# Antibody substitutions at the surface of a bacterial CBS domain protein

The target is a bacterial CBS domain-containing protein, and the binder is an antibody Fv.

Target: MERLRSVTVREMMTPDPYVVTEGVELLAAMEMMRDHDIRQMPVVDEDGRLVGIVTDRDLRQALSPHLYTEHETGQDVLDAYETVGEVMVGEPVTVMPDDGLEEVVDILLSTKVGGLPVVDLENAPIGIVTYLDVLAVLQESFE

Starting Fv: VH: QVQLQESGPGLVKPSETLSLTCSISGVTVKYNLWSWIRQSPGKGLEWIGYIQNSRKINYNPSLKSRLTISVDTSKNQFSLKITSVTAADTAVYYCASGTHGQPRVLQYWGQGTPVTVSS VL: EIVLTQSPATLSVSPGGRASLSCRASQSILRSLSWYQQKPGQAPRLVIYGAIKLATDISPRFSGSRSGTDFNLTISRMQSGDFAVYFCQQYKSPPYTFGQGTKLEIK

Here is the predicted structure of the unmutated complex.
Amino acid sequence: MERLRSVTVREMMTPDPYVVTEGVELLAAMEMMRDHDIRQMPVVDEDGRLVGIVTDRDLRQALSPHLYTEHETGQDVLDAYETVGEVMVGEPVTVMPDDGLEEVVDILLSTKVGGLPVVDLENAPIGIVTYLDVLAVLQESFE
Amino acid sequence: QVQLQESGPGLVKPSETLSLTCSISGVTVKYNLWSWIRQSPGKGLEWIGYIQNSRKINYNPSLKSRLTISVDTSKNQFSLKITSVTAADTAVYYCASGTHGQPRVLQYWGQGTPVTVSS
Amino acid sequence: EIVLTQSPATLSVSPGGRASLSCRASQSILRSLSWYQQKPGQAPRLVIYGAIKLATDISPRFSGSRSGTDFNLTISRMQSGDFAVYFCQQYKSPPYTFGQGTKLEIK
Repeated sequence: MERLRSVTVREMMTPDPYVVTEGVELLAAMEMMRDHDIRQMPVVDEDGRLVGIVTDRDLRQALSPHLYTEHETGQDVLDAYETVGEVMVGEPVTVMPDDGLEEVVDILLSTKVGGLPVVDLENAPIGIVTYLDVLAVLQESFE
Repeated sequence: QVQLQESGPGLVKPSETLSLTCSISGVTVKYNLWSWIRQSPGKGLEWIGYIQNSRKINYNPSLKSRLTISVDTSKNQFSLKITSVTAADTAVYYCASGTHGQPRVLQYWGQGTPVTVSS
Repeated sequence: EIVLTQSPATLSVSPGGRASLSCRASQSILRSLSWYQQKPGQAPRLVIYGAIKLATDISPRFSGSRSGTDFNLTISRMQSGDFAVYFCQQYKSPPYTFGQGTKLEIK
């Protein structure tokens, strides 16, 4: 228990996340997630500061289920050219590297978001914390 | 069920401070994006500002020098203060919030509280 | 700041008819636009968000569309509860400005 109370976001986060800008096309973002086996990415502005978060679910829900099928329409093609900025969650809840595990758990339980961007004092994303990171900390506490 | 309720004095004298509180039930005040909006006759709706995660604040630049938005986690409330009020601050004041999936989209609104600035 | 210009200021429609309300943004806001309905003495109510997405518990008679910086709210088969003032709001960048409103009234 004492070890759990001392765990910081810096210690538990997945550091140096892949990021995208608002103008990236949905299919390109999906490819990036697939190629790197990730489920979410921070979205940044021109200065590298956080403006949103996007998940593979957000991308799938925005894309037509008929794209590249015999039922494809002109709207299906247009939807494939939408950008991350149009589907992302803007102003997401974030944490900072010196925040504690208790705060992470409280946020995840209260908000039910899948992952939390970790930002520095300049609002640049430096990591991501997910439910899996919390479970990994818990798993280590059994040892 | 998320519910918001504004409270505060309905009458404020010119040059004094307007102070309003939004009481929240159904969700913790800690993490939502909590907004203040006002509506005056003839001017329509005006965005005042927000506070998110008890630490990220954004104010309308036209009012910024006179605004304070703050959170009281122990009472599950957030508050608005506007200093040096004039007749132009007479309006119905709303607190509002989004969901965690759409923080900037105002899904939840209070009933509104009218505030008059008069001698 | 981003200015939202709504037109017309007042629109008269017969019950059962169709209304189309316009909101134009002064610069690109992507799909970061919401529509609110307000009846006298009530707070605004979210109708559409993300330019095209129907809010929870809103009739599918409401629909939103976007062409560039031009946004439309369409209401089909007008019912008595649909006559109200409608506001658009952009949430792309602060300040999150509102349009001036369109009053939808019985013809």

The site combines a loop, V89 to M96, with helical patches around E86 and D106 to T111. It is acidic, and the starting Fv met it with lysines and arginines. Binder residues carry H: or L: (heavy or light chain, each numbered sequentially), while target residues have no prefix. All structures and effects here are a model's predictions, plausible but unverified by experiment.

## 1. H:N53H/H:H100Q/L:R31N

Judged against the starting incumbent, this mutant's predicted hold was neither firmer nor looser. H:H53 kept the hydrogen bond to T94's backbone and added one to E103, while H:Q100 still touched T111. L:N31 traded a salt bridge with E82 for packing on E86. Gains and losses may have cancelled.

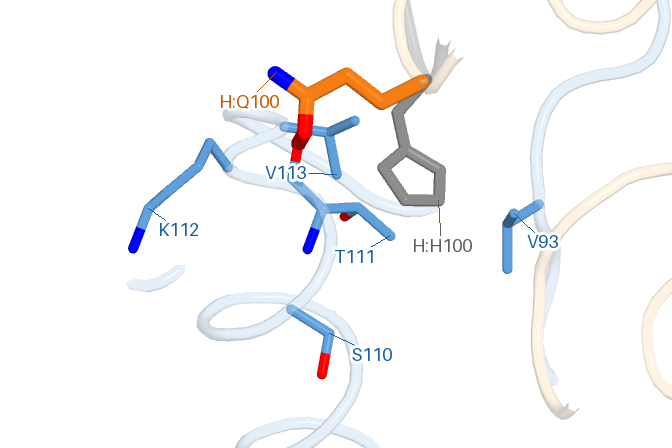
H:H100Q near S110 and T111, with the old side chain gray, the new one orange and target residues blue. Dashes in these pictures mark polar contacts in a single prediction; the discussion ignores those that don't recur across predictions.

## 2. H:T28S/H:K56R/L:L30E

Honestly, this mutant looked like a big step backward in the model, with no reliable pose. H:T28 had only grazed S110, but H:K56 had paired with E91 and L:L30 had rested on G85 and E86. No single substitution could be blamed.

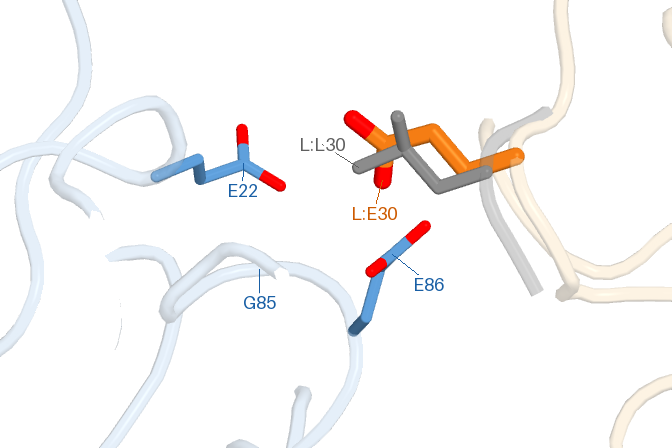
L:L30E beside E22, G85 and E86.

## 3. H:P103A

According to the model, H:P103A sharply decreased binding and left the pose uncertain. The proline, in CDR-H3, had lain against V89 and E91. Its ring probably supplied both a packing surface and a backbone constraint that alanine lacks.

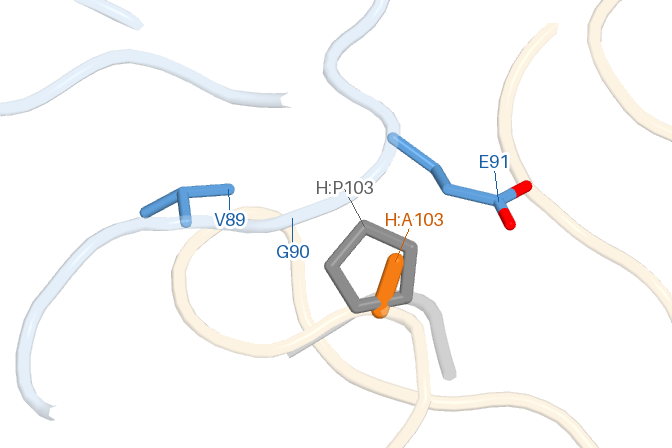
H:P103A beside V89, G90 and E91.

## 4. H:L33P/H:Q52N/L:K92D

Against the incumbent, this mutant lost heavily on predicted affinity and had no convincing placement. H:L33 and H:Q52 had packed on E91, the glutamine also bonding to its backbone, and L:K92 had paired with E22. A kinked backbone, a shorter amide or the reversed charge could each have hurt.

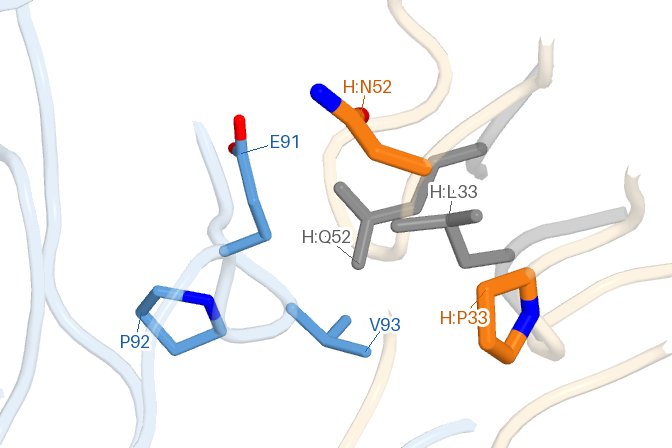
H:Q52N/H:L33P near E91, P92 and V93, overlaid on the earlier pose.

## 5. H:G101D/H:Q102E/L:K92H

The modelled grip here was about as firm as the incumbent's. Position H:101 still only brushed V89, and H:102 stayed clear of the target. L:H92 reduced the E22 salt bridge to a glancing touch, suggesting that this bridge was dispensable.

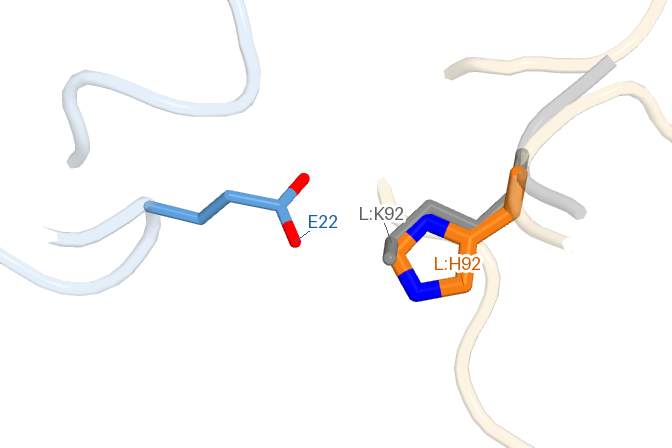
L:K92H beside E22.

## 6. H:T28N/H:Y50K/H:H100A

This one looked like a step backward in the prediction. H:K50 turned a hydrogen bond with E91 into a salt bridge, H:A100 still touched T111, and H:28 shifted from grazing S110 to grazing D106. H:N53 gained a bond to T94, but the H:K30–D106 and H:R55–D99 bridges disappeared, perhaps outweighing the gains.

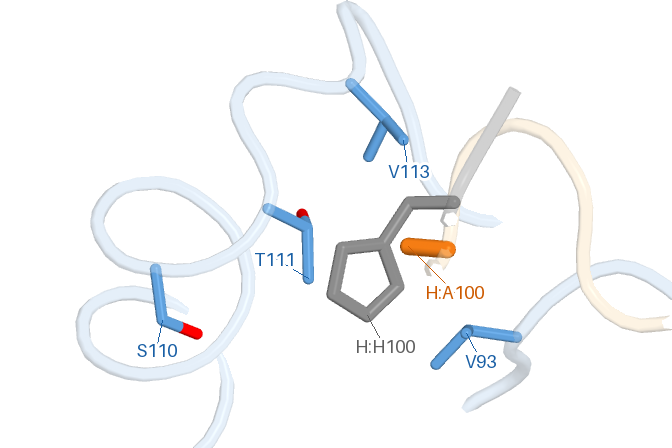
H:H100A near V93, T111 and V113.

## 7. H:Y31N/H:R104G/L:R31K

The model had these substitutions greatly weakening binding, with no dependable pose. H:Y31 had hydrogen-bonded to D106 and covered I107, S110 and T111. H:R104 had lain on G90 and E91, and L:R31 had paired with E82. Shrinking the heavy-chain residues plausibly removed too much surface, though neither was tested alone here.

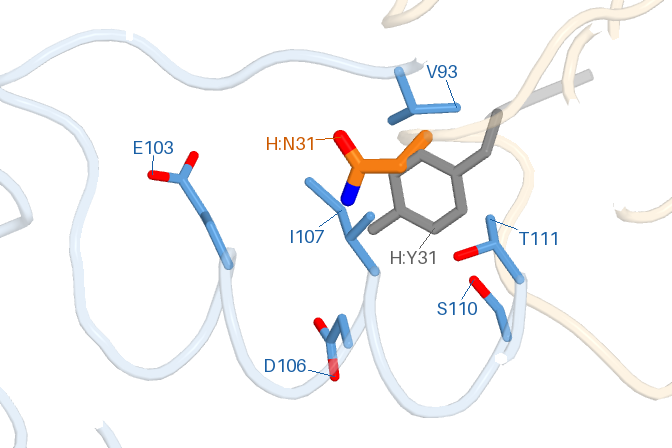
H:Y31N facing D106, I107, S110 and T111.

## 8. L:R31S

Against the incumbent, L:R31S won on predicted affinity and was carried forward. Serine gave up the E82 salt bridge, but hydrogen-bonded to E86 and packed on it and Y81. CDR-L2 also reached Y81, through a backbone bond from L:G50 and packing by L:I52 and L:K53, while H:R55 left M96. The small polar side chain apparently let the light chain settle closer.

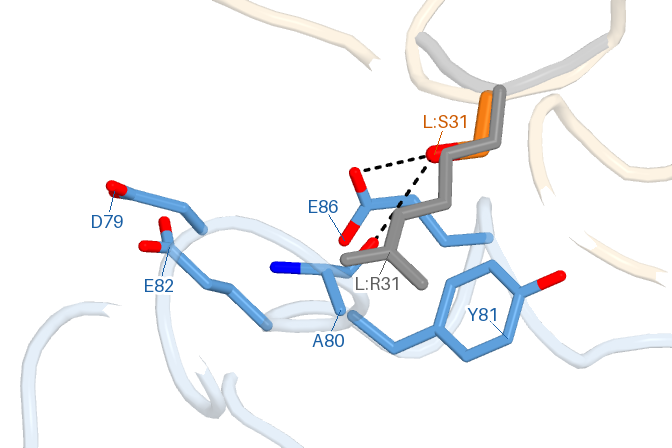
L:R31S among Y81, E82 and E86.

## 9. H:H100Y/H:G101Q/L:L30E

Judged against the new incumbent, the predicted hold was firmer, and all three substitutions stayed. H:Y100 reached V93 as well as T111, while H:Q101 still only skimmed V89. L:E30 abandoned the packing on G85 and E86 and sat near the like-charged E22. The larger aromatic ring was the likeliest benefit, but was not isolated.

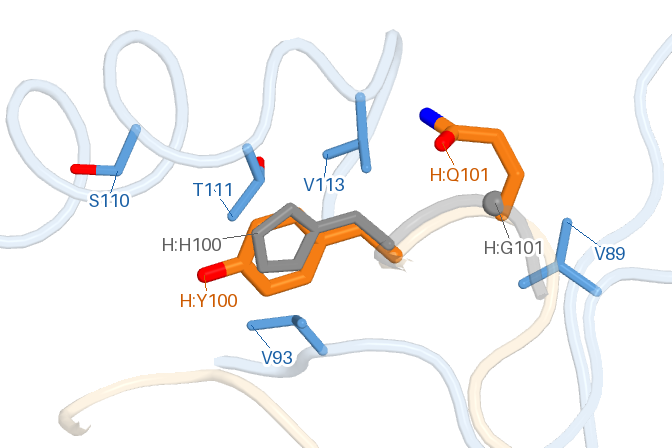
H:H100Y/H:G101Q near V89, V93 and T111.

## 10. L:S31R

Honestly, the reversion looked like a setback in the model. Arginine touched E86, but lost serine's hydrogen bond and did not recover the E82 bridge. Fit seemed to matter more here than complementary charge.

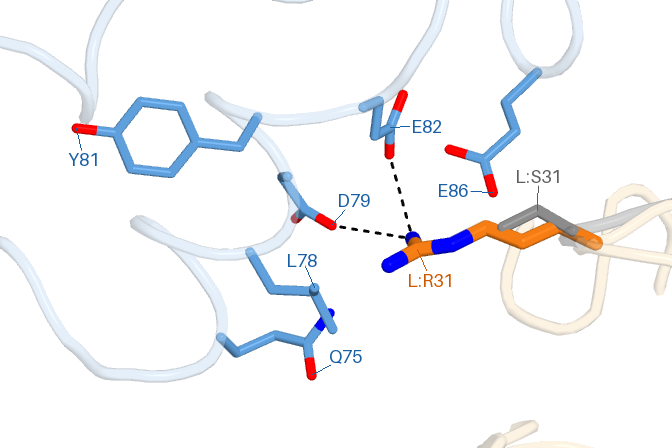
L:S31R near Y81, E82 and E86.

## 11. H:R104N

According to the model, H:R104N decreased binding. Asparagine kept contact with E91 but not G90. Arginine's length probably covered the loop better, and its charge may have suited the acidic surroundings even without a salt bridge.

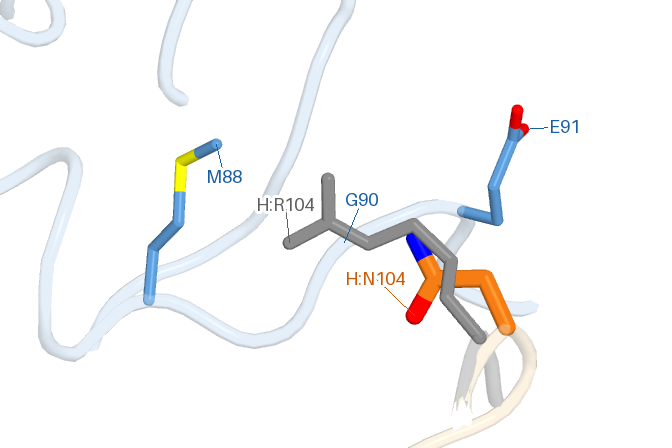
H:R104N beside M88, G90 and E91.

## 12. H:K30A/L:S31G/L:G50E

This mutant lost to the incumbent on computed affinity. H:A30 dropped the D106 salt bridge, L:G31 let go of E86, and L:E50 merely grazed E86 instead of bonding to Y81. H:R55 swapped its D99 bridge for a hydrogen bond to T94. The cost may have been spread across these losses.

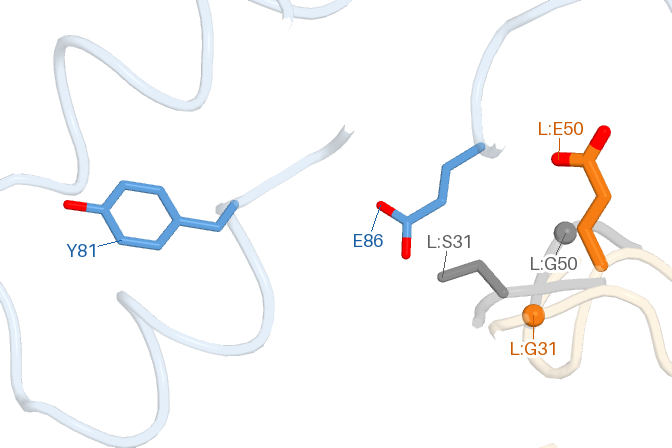
L:S31G/L:G50E near Y81 and E86.

## 13. H:Y50G/H:K56L/L:S31Y

The predicted hold was far looser than the incumbent's, and the pose was unresolved. The heavy-chain substitutions removed a hydrogen bond and a salt bridge to E91. Tyrosine also added bulk where L:S31 had bonded to E86. Either change could have disrupted docking.

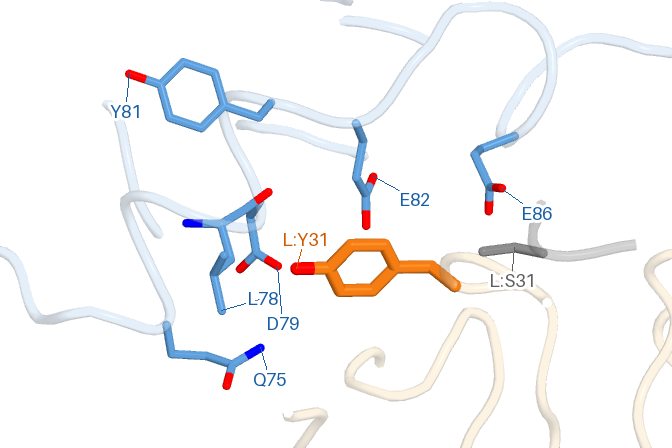
L:S31Y near Y81, E82 and E86.

## 14. H:P103K

In the prediction, H:P103K looked like a major step backward, again without a trustworthy pose. Proline had been resting on V89, G90 and E91. Lysine fared as poorly as alanine despite the nearby acid, pointing to a need for proline's shape or rigidity.

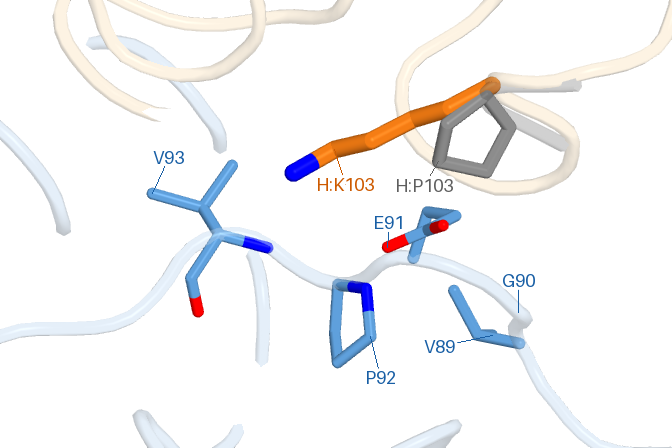
H:P103K beside V89, G90 and E91, overlaid on the earlier pose.

## 15. H:Y100L

According to the model, H:Y100L greatly decreased binding. Leucine kept T111 but missed V93, and H:Y31 slipped off S110. The ring may have supported neighbouring packing, but these small changes did not fully explain so large a drop, especially as histidine and glutamine had served without V93.

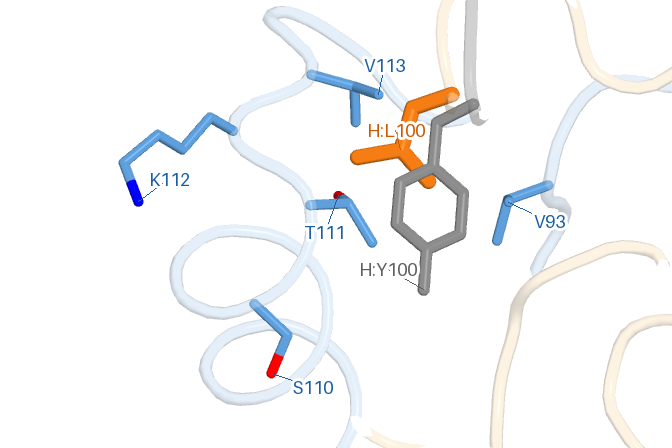
H:Y100L near V93, S110 and T111.

## 16. H:N53Q

Against the incumbent, H:N53Q won on predicted affinity and was kept. The longer amide retained the bond to T94's backbone and added packing on V93, which H:Y100 no longer touched. H:R55 left D99 to bond with T94's backbone and side chain. Extra reach seemingly improved the fit along this loop.

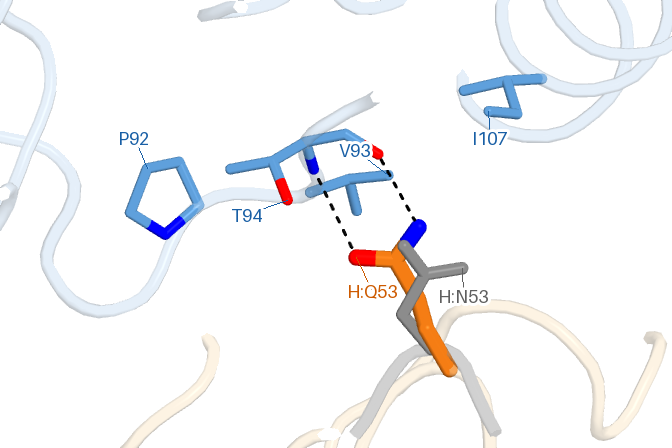
H:N53Q near V93, T94 and I107.

## What the target wants

The best design overall was mutant 16, carrying H:N53Q/H:H100Y/H:G101Q/L:L30E/L:R31S. It had a confident modelled interface and was predicted to bind far better than the start.

Final Fv: VH: QVQLQESGPGLVKPSETLSLTCSISGVTVKYNLWSWIRQSPGKGLEWIGYIQQSRKINYNPSLKSRLTISVDTSKNQFSLKITSVTAADTAVYYCASGTYQQPRVLQYWGQGTPVTVSS VL: EIVLTQSPATLSVSPGGRASLSCRASQSIESSLSWYQQKPGQAPRLVIYGAIKLATDISPRFSGSRSGTDFNLTISRMQSGDFAVYFCQQYKSPPYTFGQGTKLEIK

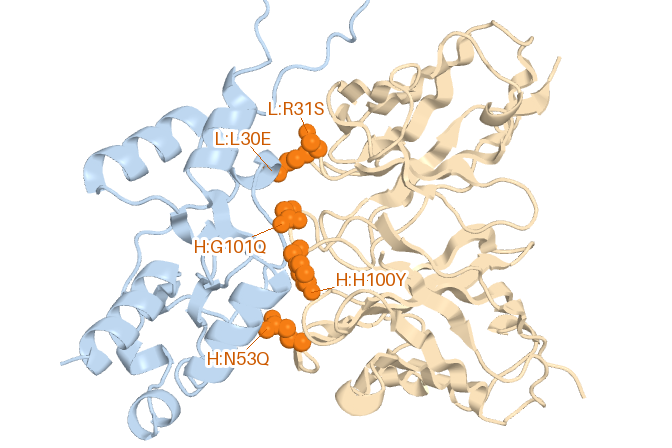
The final complex, with the target pale blue, the binder pale orange and substituted side chains as orange spheres.

The predictions favor surrounding E91 with a hydrogen-bond donor at H:Y50, a positive charge at H:K56, a backbone-binding amide at H:Q52 and packing from H:L33. Along the helix, they favor aromatic H:Y31 and H:Y100, with H:K30 paired to D106. Of these, only H:Y100 was changed alone.

Single substitutions give the clearest guidance: proline at H:103, arginine at H:104, tyrosine over leucine at H:100, glutamine over asparagine at H:53, and a small hydroxyl side chain at L:31, beside Y81 and E86.

Positions H:101, H:102 and L:92 appear more forgiving. The predictions argue against replacing the proline, stripping E91 of its partners, or crowding L:31, and against adding positive charge merely because the target is acidic.